# Substitutions in a nanobody against Regulation of enolase protein 1

The target is Regulation of enolase protein 1 from Obtectomera.

Target sequence: MQVCVEANFEELYDQAGVMIYSDEKHWLKAGIEFNDGQPMIASVLTNELSDWATGIFTGNPGKFWMRITRVDRVICVKYSTDKIAWHLLRLCPYHEVDKYFVGVFSCSPKRENLKVIFRELSFSVPQEDILHSN

Starting nanobody, numbered sequentially along the chain: QVQLVESGGGLVQAGGSLRLSCAASGLTSGRYNAGWFRQAPGKEREFVAAIFGNGNLAYADSVKGRFTISRDNSKNTQYLQMNSLKPEDTAVYYCAAAESPPFAFLFLFEYWGQGTQVTVSS

Predicted structure:
Amino acid sequence: MQVCVEANFEELYDQAGVMIYSDEKHWLKAGIEFNDGQPMIASVLTNELSDWATGIFTGNPGKFWMRITRVDRVICVKYSTDKIAWHLLRLCPYHEVDKYFVGVFSCSPKRENLKVIFRELSFSVPQEDILHSN
Amino acid sequence: QVQLVESGGGLVQAGGSLRLSCAASGLTSGRYNAGWFRQAPGKEREFVAAIFGNGNLAYADSVKGRFTISRDNSKNTQYLQMNSLKPEDTAVYYCAAAESPPFAFLFLFEYWGQGTQVTVSS
């Protein structure tokens, strides 16, 4: 799944991005999370317990692209600021399940006015080399 | 039991407009994601637009700025306003809905309507 995320990140913990969900103990989210006036590119993998990874986002946090790909039990998340160059955010195993949901998420725990529009949404088959392809 | 009933389909000339409606029953108003898909003859069903329980929006690349999704929670009804219609928009349009976890909005839709035909003539 690939998507363009348009959002007005302004308040602490404003978030938007891509998600895989199976149940309350098994999910992955990845996208921008706003922390102390700074956009962070982040992911959370929950496999009974949560692990959180974060980095500095450079570029326009108001408009960016996300790609999430599953091949077998592996999830690969990439992001782009220009839709040309794609950066690896996360590569991880995911809980083996018969059913899972893929989608997008947005959350603003400190305010009601986070506006998010997901555009250019598309579904495609995984590329043969998901790590090194653009 | 969840039921979704589409209306508002029909024949329209290219450049015209239509508004589709999807009335839901068996779902709690404002607590589900709602959306539209379409299927042209001989093609796979494709995503068109969605509105999430929190009011955030999603659109397919193929409809780029021509379509607007909205919802009236008092009527438990979602709408697709289709403007600047093209012959390529000719399809059966399906409304869809999903109950999502409180923190997530998923595109995998659990409930489907029967579809409404939209035909755009040149």
């Amino acid at each position: 799944m690939q998507v363009c995320v348009e959002a007005n990140f302004e308040e602490l913990y404003d978030q938007a991005g891509v998600m895989i969900y199976s149940d309350e103990k098994h999910w992955l989210k990845a996208g921008i999370e706003f922390n102390d006036g700074q956009p962070m590119i982040a992911s959370v993998l929950t496999n009974e317990l949560s692990d959180w990874a974060t980095g500095i986002f450079t570029g326009n946090p108001g408009k960016f692209w996300m790609r999430i790909t599953r091949v077998d039990r592996v999830i690969c998340v990439k992001y782009s600021t220009d839709k040309i160059a794609w950066h690896l955010l996360r590569l991880c195993p995911y809980h083996e399940v018969d059913k899972y949901f893929v989608g997008v998420f947005s959350c603003s725990p400190k305010r009601e006015n986070l506006k998010v529009i997901f555009r250019e949404l598309s579904f495609s088959v995984p590329q043969e080399d998901i790590l090194h392809s653009n | 039991q969840v039921q979704l009933v589409e209306s508002g389909g029909g024949l329209v000339q290219a450049g015209g407009s239509l508004r589709l409606s999807c009335a839901a029953s068996g779902l709690t108003s404002g607590r589900y994601n709602a959306g539209w898909f379409r299927q042209a003859p001989g093609k796979e069903r494709e995503f068109v637009a969605a509105i999430f329980g929190n009011g955030n929006l999603a659109y397919a690349d193929s409809v780029k700025g021509r379509f607007t999704i909205s919802r009236d929670n008092s009527k438990n009804t979602q709408y697709l306003q289709m403007n600047s219609l093209k012959p390529e928009d000719t399809a059966v349009y399906y409304c869809a809905a999903a109950e999502s976890p409180p923190f997530a909005f998923l595109f995998l839709f659990e409930y489907w309507g029967q579809g409404t035909q939209v035909t755009v003539s040149s």

All structures and outcomes here are computed rather than measured, with each substitution judged by how a prediction model rates the interface.

## Asn56Leu, Pro101Ile, Phe103Tyr

In the binder's CDR2, Asn56 hydrogen-bonds to target Ser106 and the target Val116 backbone. In CDR3, Pro101 has no stable contact and Phe103 rests on target Met19. The variant is computed to be strongly unfavorable. It yields no reliable pose. Leucine cannot make asparagine's side-chain hydrogen bonds, but any of the substitutions could be responsible.

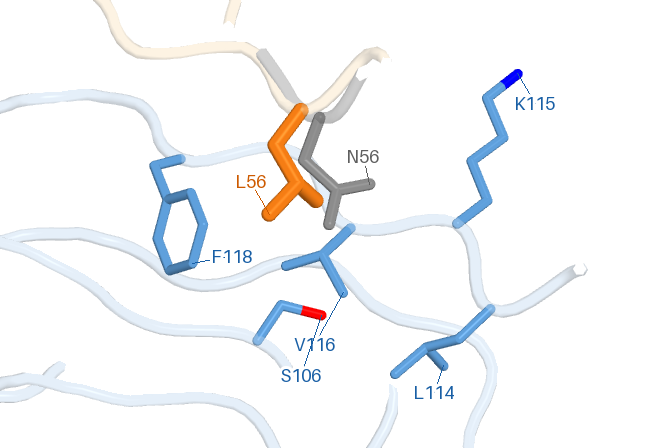
Asn56Leu near target Ser106 and Val116, with the old side chain gray, the new one orange and target residues blue. Only one of the repeated predictions is pictured each time, with dashes for its possible hydrogen bonds; the text follows the consensus of the predictions, so the two can differ.

## Leu57Ile

Binder Leu57, in CDR2, pairs its backbone with target Val116 and Phe118. Isoleucine here is computed to be highly unfavorable. Only the Val116 pairing survives, perhaps because branching next to the main chain disturbs the alignment of the strands.

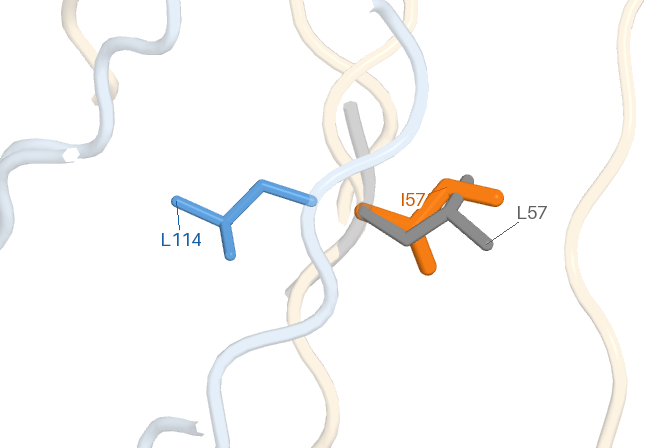
Leu57Ile near target Leu114, with the old binder laid onto the new pose.

## Asn56Trp

Binder Asn56, which lies against target Val116 besides making its hydrogen bonds, now changes alone. The substitution is computed to be strongly unfavorable. The binder cannot be placed with confidence, suggesting that an indole is too bulky for this site.

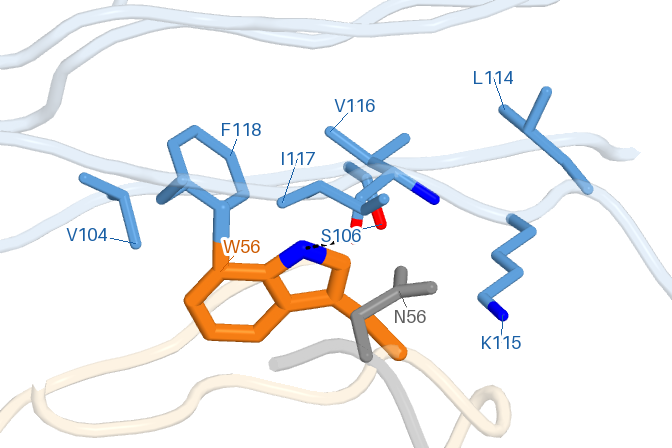
Asn56Trp among target Ser106, Leu114 and Val116.

## Leu57Gly, Tyr59Trp, Pro101Arg, Leu108Ile

Binder Tyr59 extends Leu57's backbone pairing to target Phe118 and Leu121 and leans on target Ile117. In CDR3, Pro101 lacks a steady partner and Leu108 meets target Phe101. Together the substitutions are computed to be very unfavorable. No dependable pose emerges. Glycine may loosen the paired strand, though its effect is not isolated.

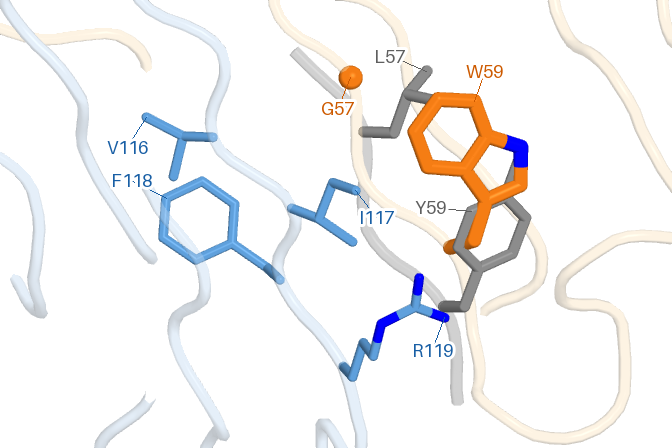
Tyr59Trp and Leu57Gly along target Val116 to Arg119.

## Tyr59Ser, Phe105Trp, Phe107Glu, Leu108Phe

Binder Tyr59 covers target Ile117. In CDR3, Phe105 pairs with the target Val104 backbone and touches target Phe105, Phe107 contacts target Gly103 and Leu121, and Leu108 contacts target Phe101. This set is computed to be unfavorable.

Ser59 keeps the backbone bonds but loses target Ile117, and Trp105 trades its contacts for target Met19 and Tyr21. Glu107 meets target Phe123, while Phe108 stays on target Phe101. Lost contacts and a charge on a nonpolar surface may both contribute.

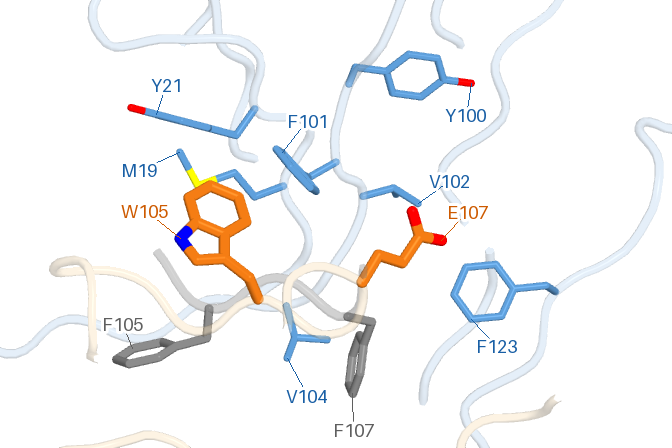
Phe107Glu and Phe105Trp near target Met19, Tyr21 and Phe123.

## Asn56Phe, Leu57Trp, Leu108Phe

Binder Asn56 and Leu57 both hydrogen-bond to target Val116, and Leu108 sits against target Phe101. Making all three aromatic is computed to be strongly unfavorable. The pose is uncertain, but crowding at position 56 would agree with the Asn56Trp result.

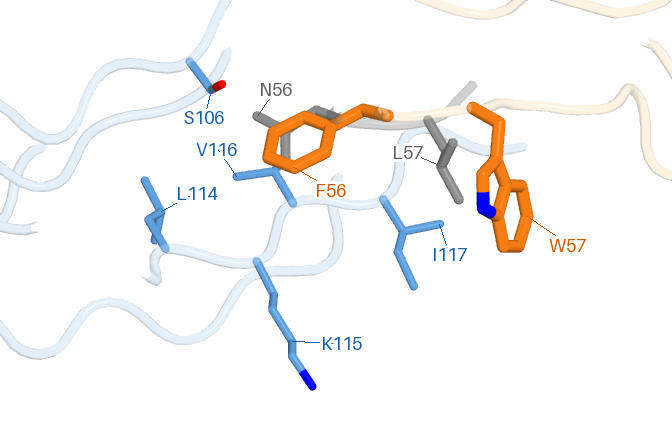
Asn56Phe and Leu57Trp near target Ser106, Lys115 and Val116.

## Leu57Lys, Phe103Leu, Leu106Ala, Phe107Tyr

Binder Leu57 pairs with the target strand, while Phe103, Leu106 and Phe107 touch target Met19, Tyr21 and Leu121, respectively. The combination is computed to be highly unfavorable. Without a trustworthy pose, reduced nonpolar packing by CDR3 is only a possible cause.

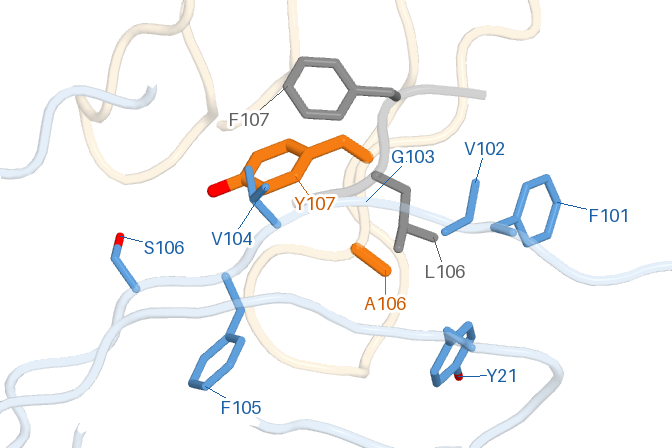
Phe107Tyr and Leu106Ala near target Tyr21 and Gly103, with the variant laid onto the earlier pose.

## Tyr59Gly

This variant removes only the side chain of binder Tyr59, the partner of target Ile117. It is computed to be strongly unfavorable. Gly59 still pairs with target Phe118 but loses Ile117 and Leu121, and binder Asn54 loses its hydrogen bond to target Ser106. Tyrosine probably steadies the whole CDR2 segment.

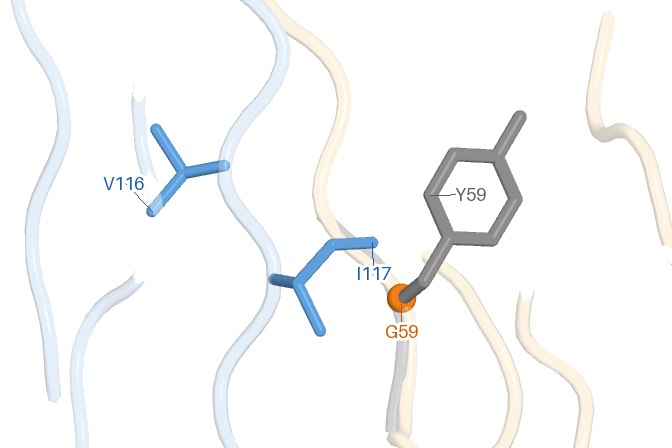
Tyr59Gly near target Val116 and Ile117, with the old binder laid onto the new pose.

## Tyr59Ala, Leu106Gly, Phe107Thr

Smaller residues replace binder Tyr59, Leu106 and Phe107, which lie against target Ile117, Tyr21 and Leu121, respectively. The effect is computed to be very unfavorable, and the starting design remains the running best. No clear pose is found. Losing tyrosine may be enough, given Tyr59Gly.

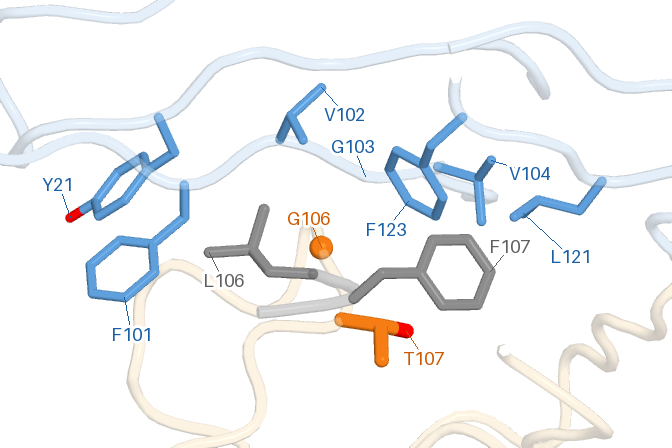
Phe107Thr and Leu106Gly near target Tyr21 and Leu121, with the variant laid onto the earlier pose.

## Pro102Asp, Ala104Leu, Leu106Ile

In CDR3, Pro102 has no lasting contact, Ala104 grazes target Val104 and Phe105, and Leu106 rests on target Tyr21. The variant is computed to be favorable and becomes the running best.

Asp102 brushes target Ser106, Leu104 keeps alanine's light contacts, and Ile106 lies against target Val104. The loop may fit better along this target strand, although no single substitution can take the credit.

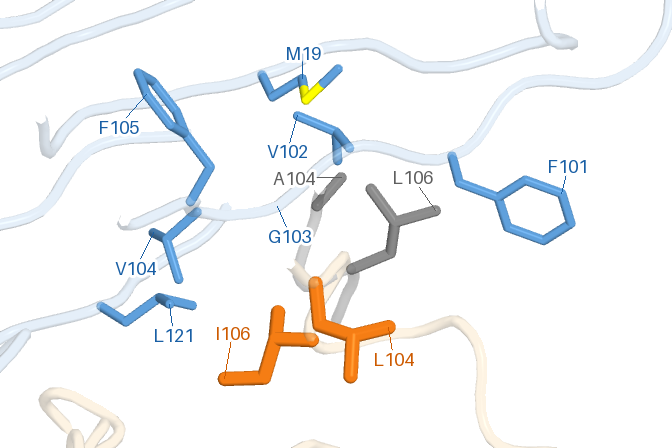
Leu106Ile and Ala104Leu near target Val104 and Phe105.

## Gly30Ser, Arg31Lys, Asn56Ser, Ala98Ile

Binder Gly30 and Arg31 in CDR1 and Ala98 in CDR3 lack steady contacts, whereas Asn56 bonds to target Ser106 and Val116. These substitutions are computed to be favorable, and all four are carried forward.

Ser56 keeps the packing and hydrogen bond at target Val116, though not the Ser106 bond. Lys31 skims target Glu112, while Ser30 and Ile98 gain no partner. A small polar residue seems to suit position 56, but the contacts do not explain the gain.

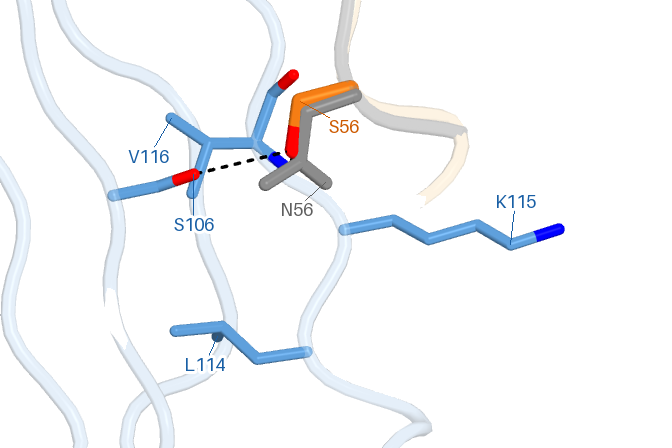
Asn56Ser beside target Ser106 and Val116.

## Asn54Lys, Tyr59Pro, Ile106Asn, Leu108Phe

In CDR2, Asn54 bonds to target Ser106, and Tyr59 now pairs with target Phe118, Glu120 and Leu121. Binder Ile106 and Leu108 touch target Val104 and Phe101, respectively. Against the running best, the variant is computed to be strongly unfavorable.

The pose shifts. Lys54 still reaches target Ser106 and Asn106 meets target Phe101, but Pro59 and Phe108 disengage, and binder Ser56 and Leu57 lose target Val116. Proline lacks a backbone NH and plausibly breaks the strand pairing.

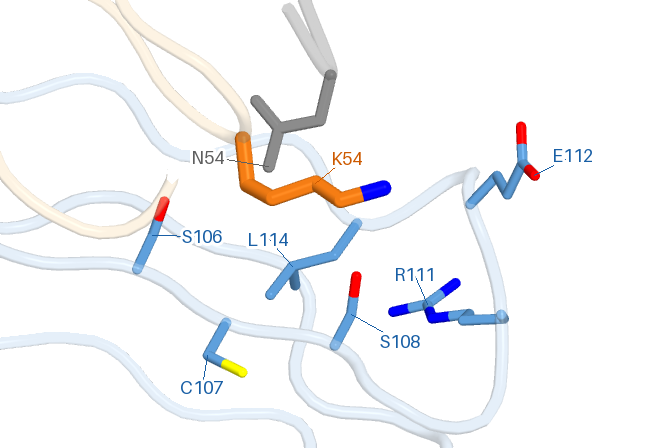
Asn54Lys near target Ser106, Cys107 and Glu112.

## Tyr59Lys, Phe103Met, Leu104Trp, Leu108Val

Binder Tyr59 leans on target Ile117, Phe103 and Leu104 lightly contact target Phe105, and Leu108 meets target Phe101. Replacing them is computed to be highly unfavorable.

Met103 reaches target Cys107, and Trp104 covers target Met19 and Phe105. However, Lys59 loses target Ile117 and Glu120 and sits near target Arg119, while Val108 loses its partner. Charge repulsion and lost packing may outweigh the additions.

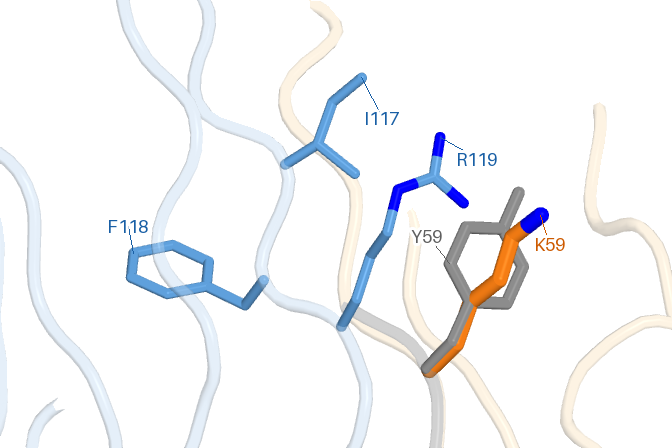
Tyr59Lys beside target Ile117, Phe118 and Arg119.

## Phe107Gly

In the running best, binder Phe107 lies against target Val102 and Phe123. Removing its side chain is computed to be favorable, and the substitution is kept.

Gly107 only grazes target Phe101, but contacts appear elsewhere. Binder Phe52 reaches target Phe105, and binder Asn54 and Asp102 hydrogen-bond to the target Ser106 backbone. Less bulk or more backbone freedom probably lets both loops settle closer.

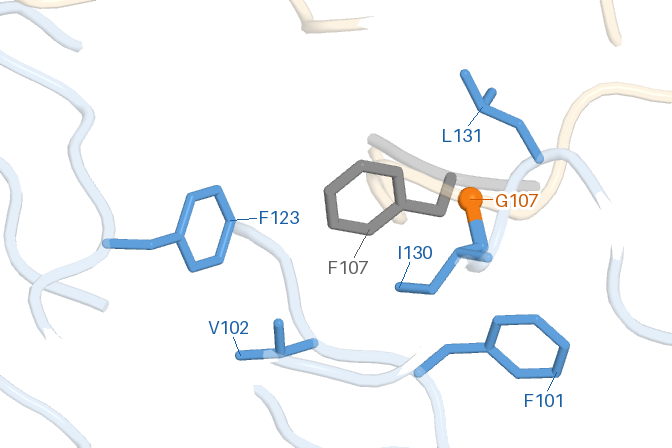
Phe107Gly near target Phe101, Val102 and Phe123.

## Leu57Glu

Binder Leu57 pairs with target Val116 and Phe118 and now also touches target Ile117. Glutamate is computed to be roughly neutral, so the running best keeps leucine. Glu57 preserves the pairing and forms a salt bridge with target Lys115, which may just offset the lost Ile117 contact.

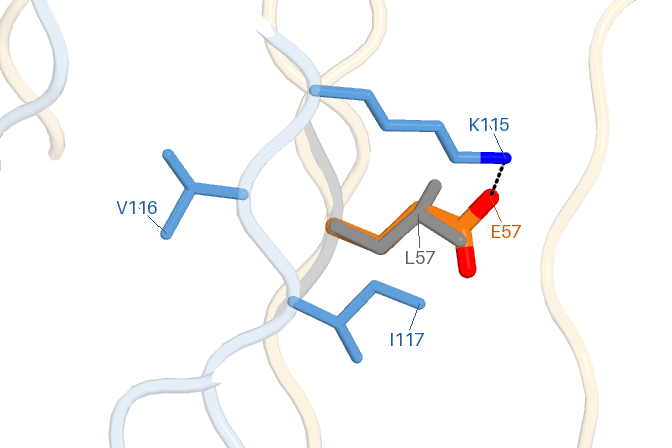
Leu57Glu beside target Lys115, Val116 and Ile117.

## Ser56Gln, Tyr59Gln, Leu104Tyr, Ile106Tyr

Binder Ser56 now bonds to both target Ser106 and Val116, and Tyr59 covers target Ile117. Binder Leu104 and Ile106 pair with the backbones of target Val104 and Val102, respectively. This variant is computed to be strongly unfavorable. It has no reliable pose, though enlarging position 56 and replacing Tyr59 both echo earlier losses.

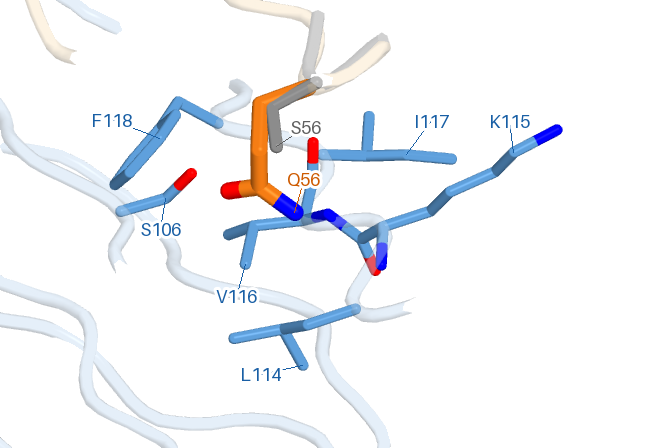
Ser56Gln near target Ser106 and Val116, with the variant laid onto the earlier pose.

## The final design

The overall best carries Gly30Ser, Arg31Lys, Asn56Ser, Ala98Ile, Pro102Asp, Ala104Leu, Leu106Ile and Phe107Gly. It is computed to be far more favorable than the start, with a confidently predicted interface.

Final sequence: QVQLVESGGGLVQAGGSLRLSCAASGLTSSKYNAGWFRQAPGKEREFVAAIFGNGSLAYADSVKGRFTISRDNSKNTQYLQMNSLKPEDTAVYYCAAIESPDFLFIGLFEYWGQGTQVTVSS

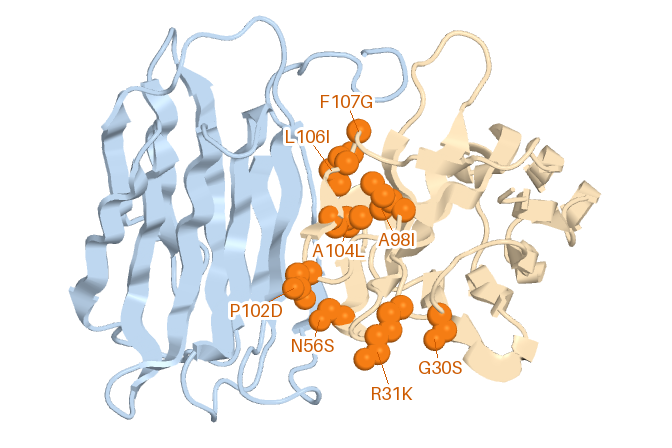
The final complex, with the target pale blue, the binder pale orange and side chains that differ from the start as orange spheres.

## What this target wants

The predictions favor backbone pairing along two target segments, supported by nonpolar packing. CDR2 follows target Val116 to Leu121. It does best with a small polar residue at 56, tyrosine at 59, and leucine or glutamate at 57, neither of which branches next to the backbone. Binder Phe47, Phe52, Asn54, Ala58 and Asp61 add contacts, though none is tested alone.

CDR3 pairs with target Val102 to Ser106 through binder Asp102, Leu104 and Ile106, apparently helped by glycine at 107. Binder Phe103, Phe105 and Leu108 cover the nonpolar surface around target Met19, Tyr21 and Phe101.

The predictions disfavor bulk at binder position 56, isoleucine at 57 and glycine at 59. Other replacements of Tyr59, including proline and lysine, and of Leu108 also look risky, although that evidence comes only from combined substitutions.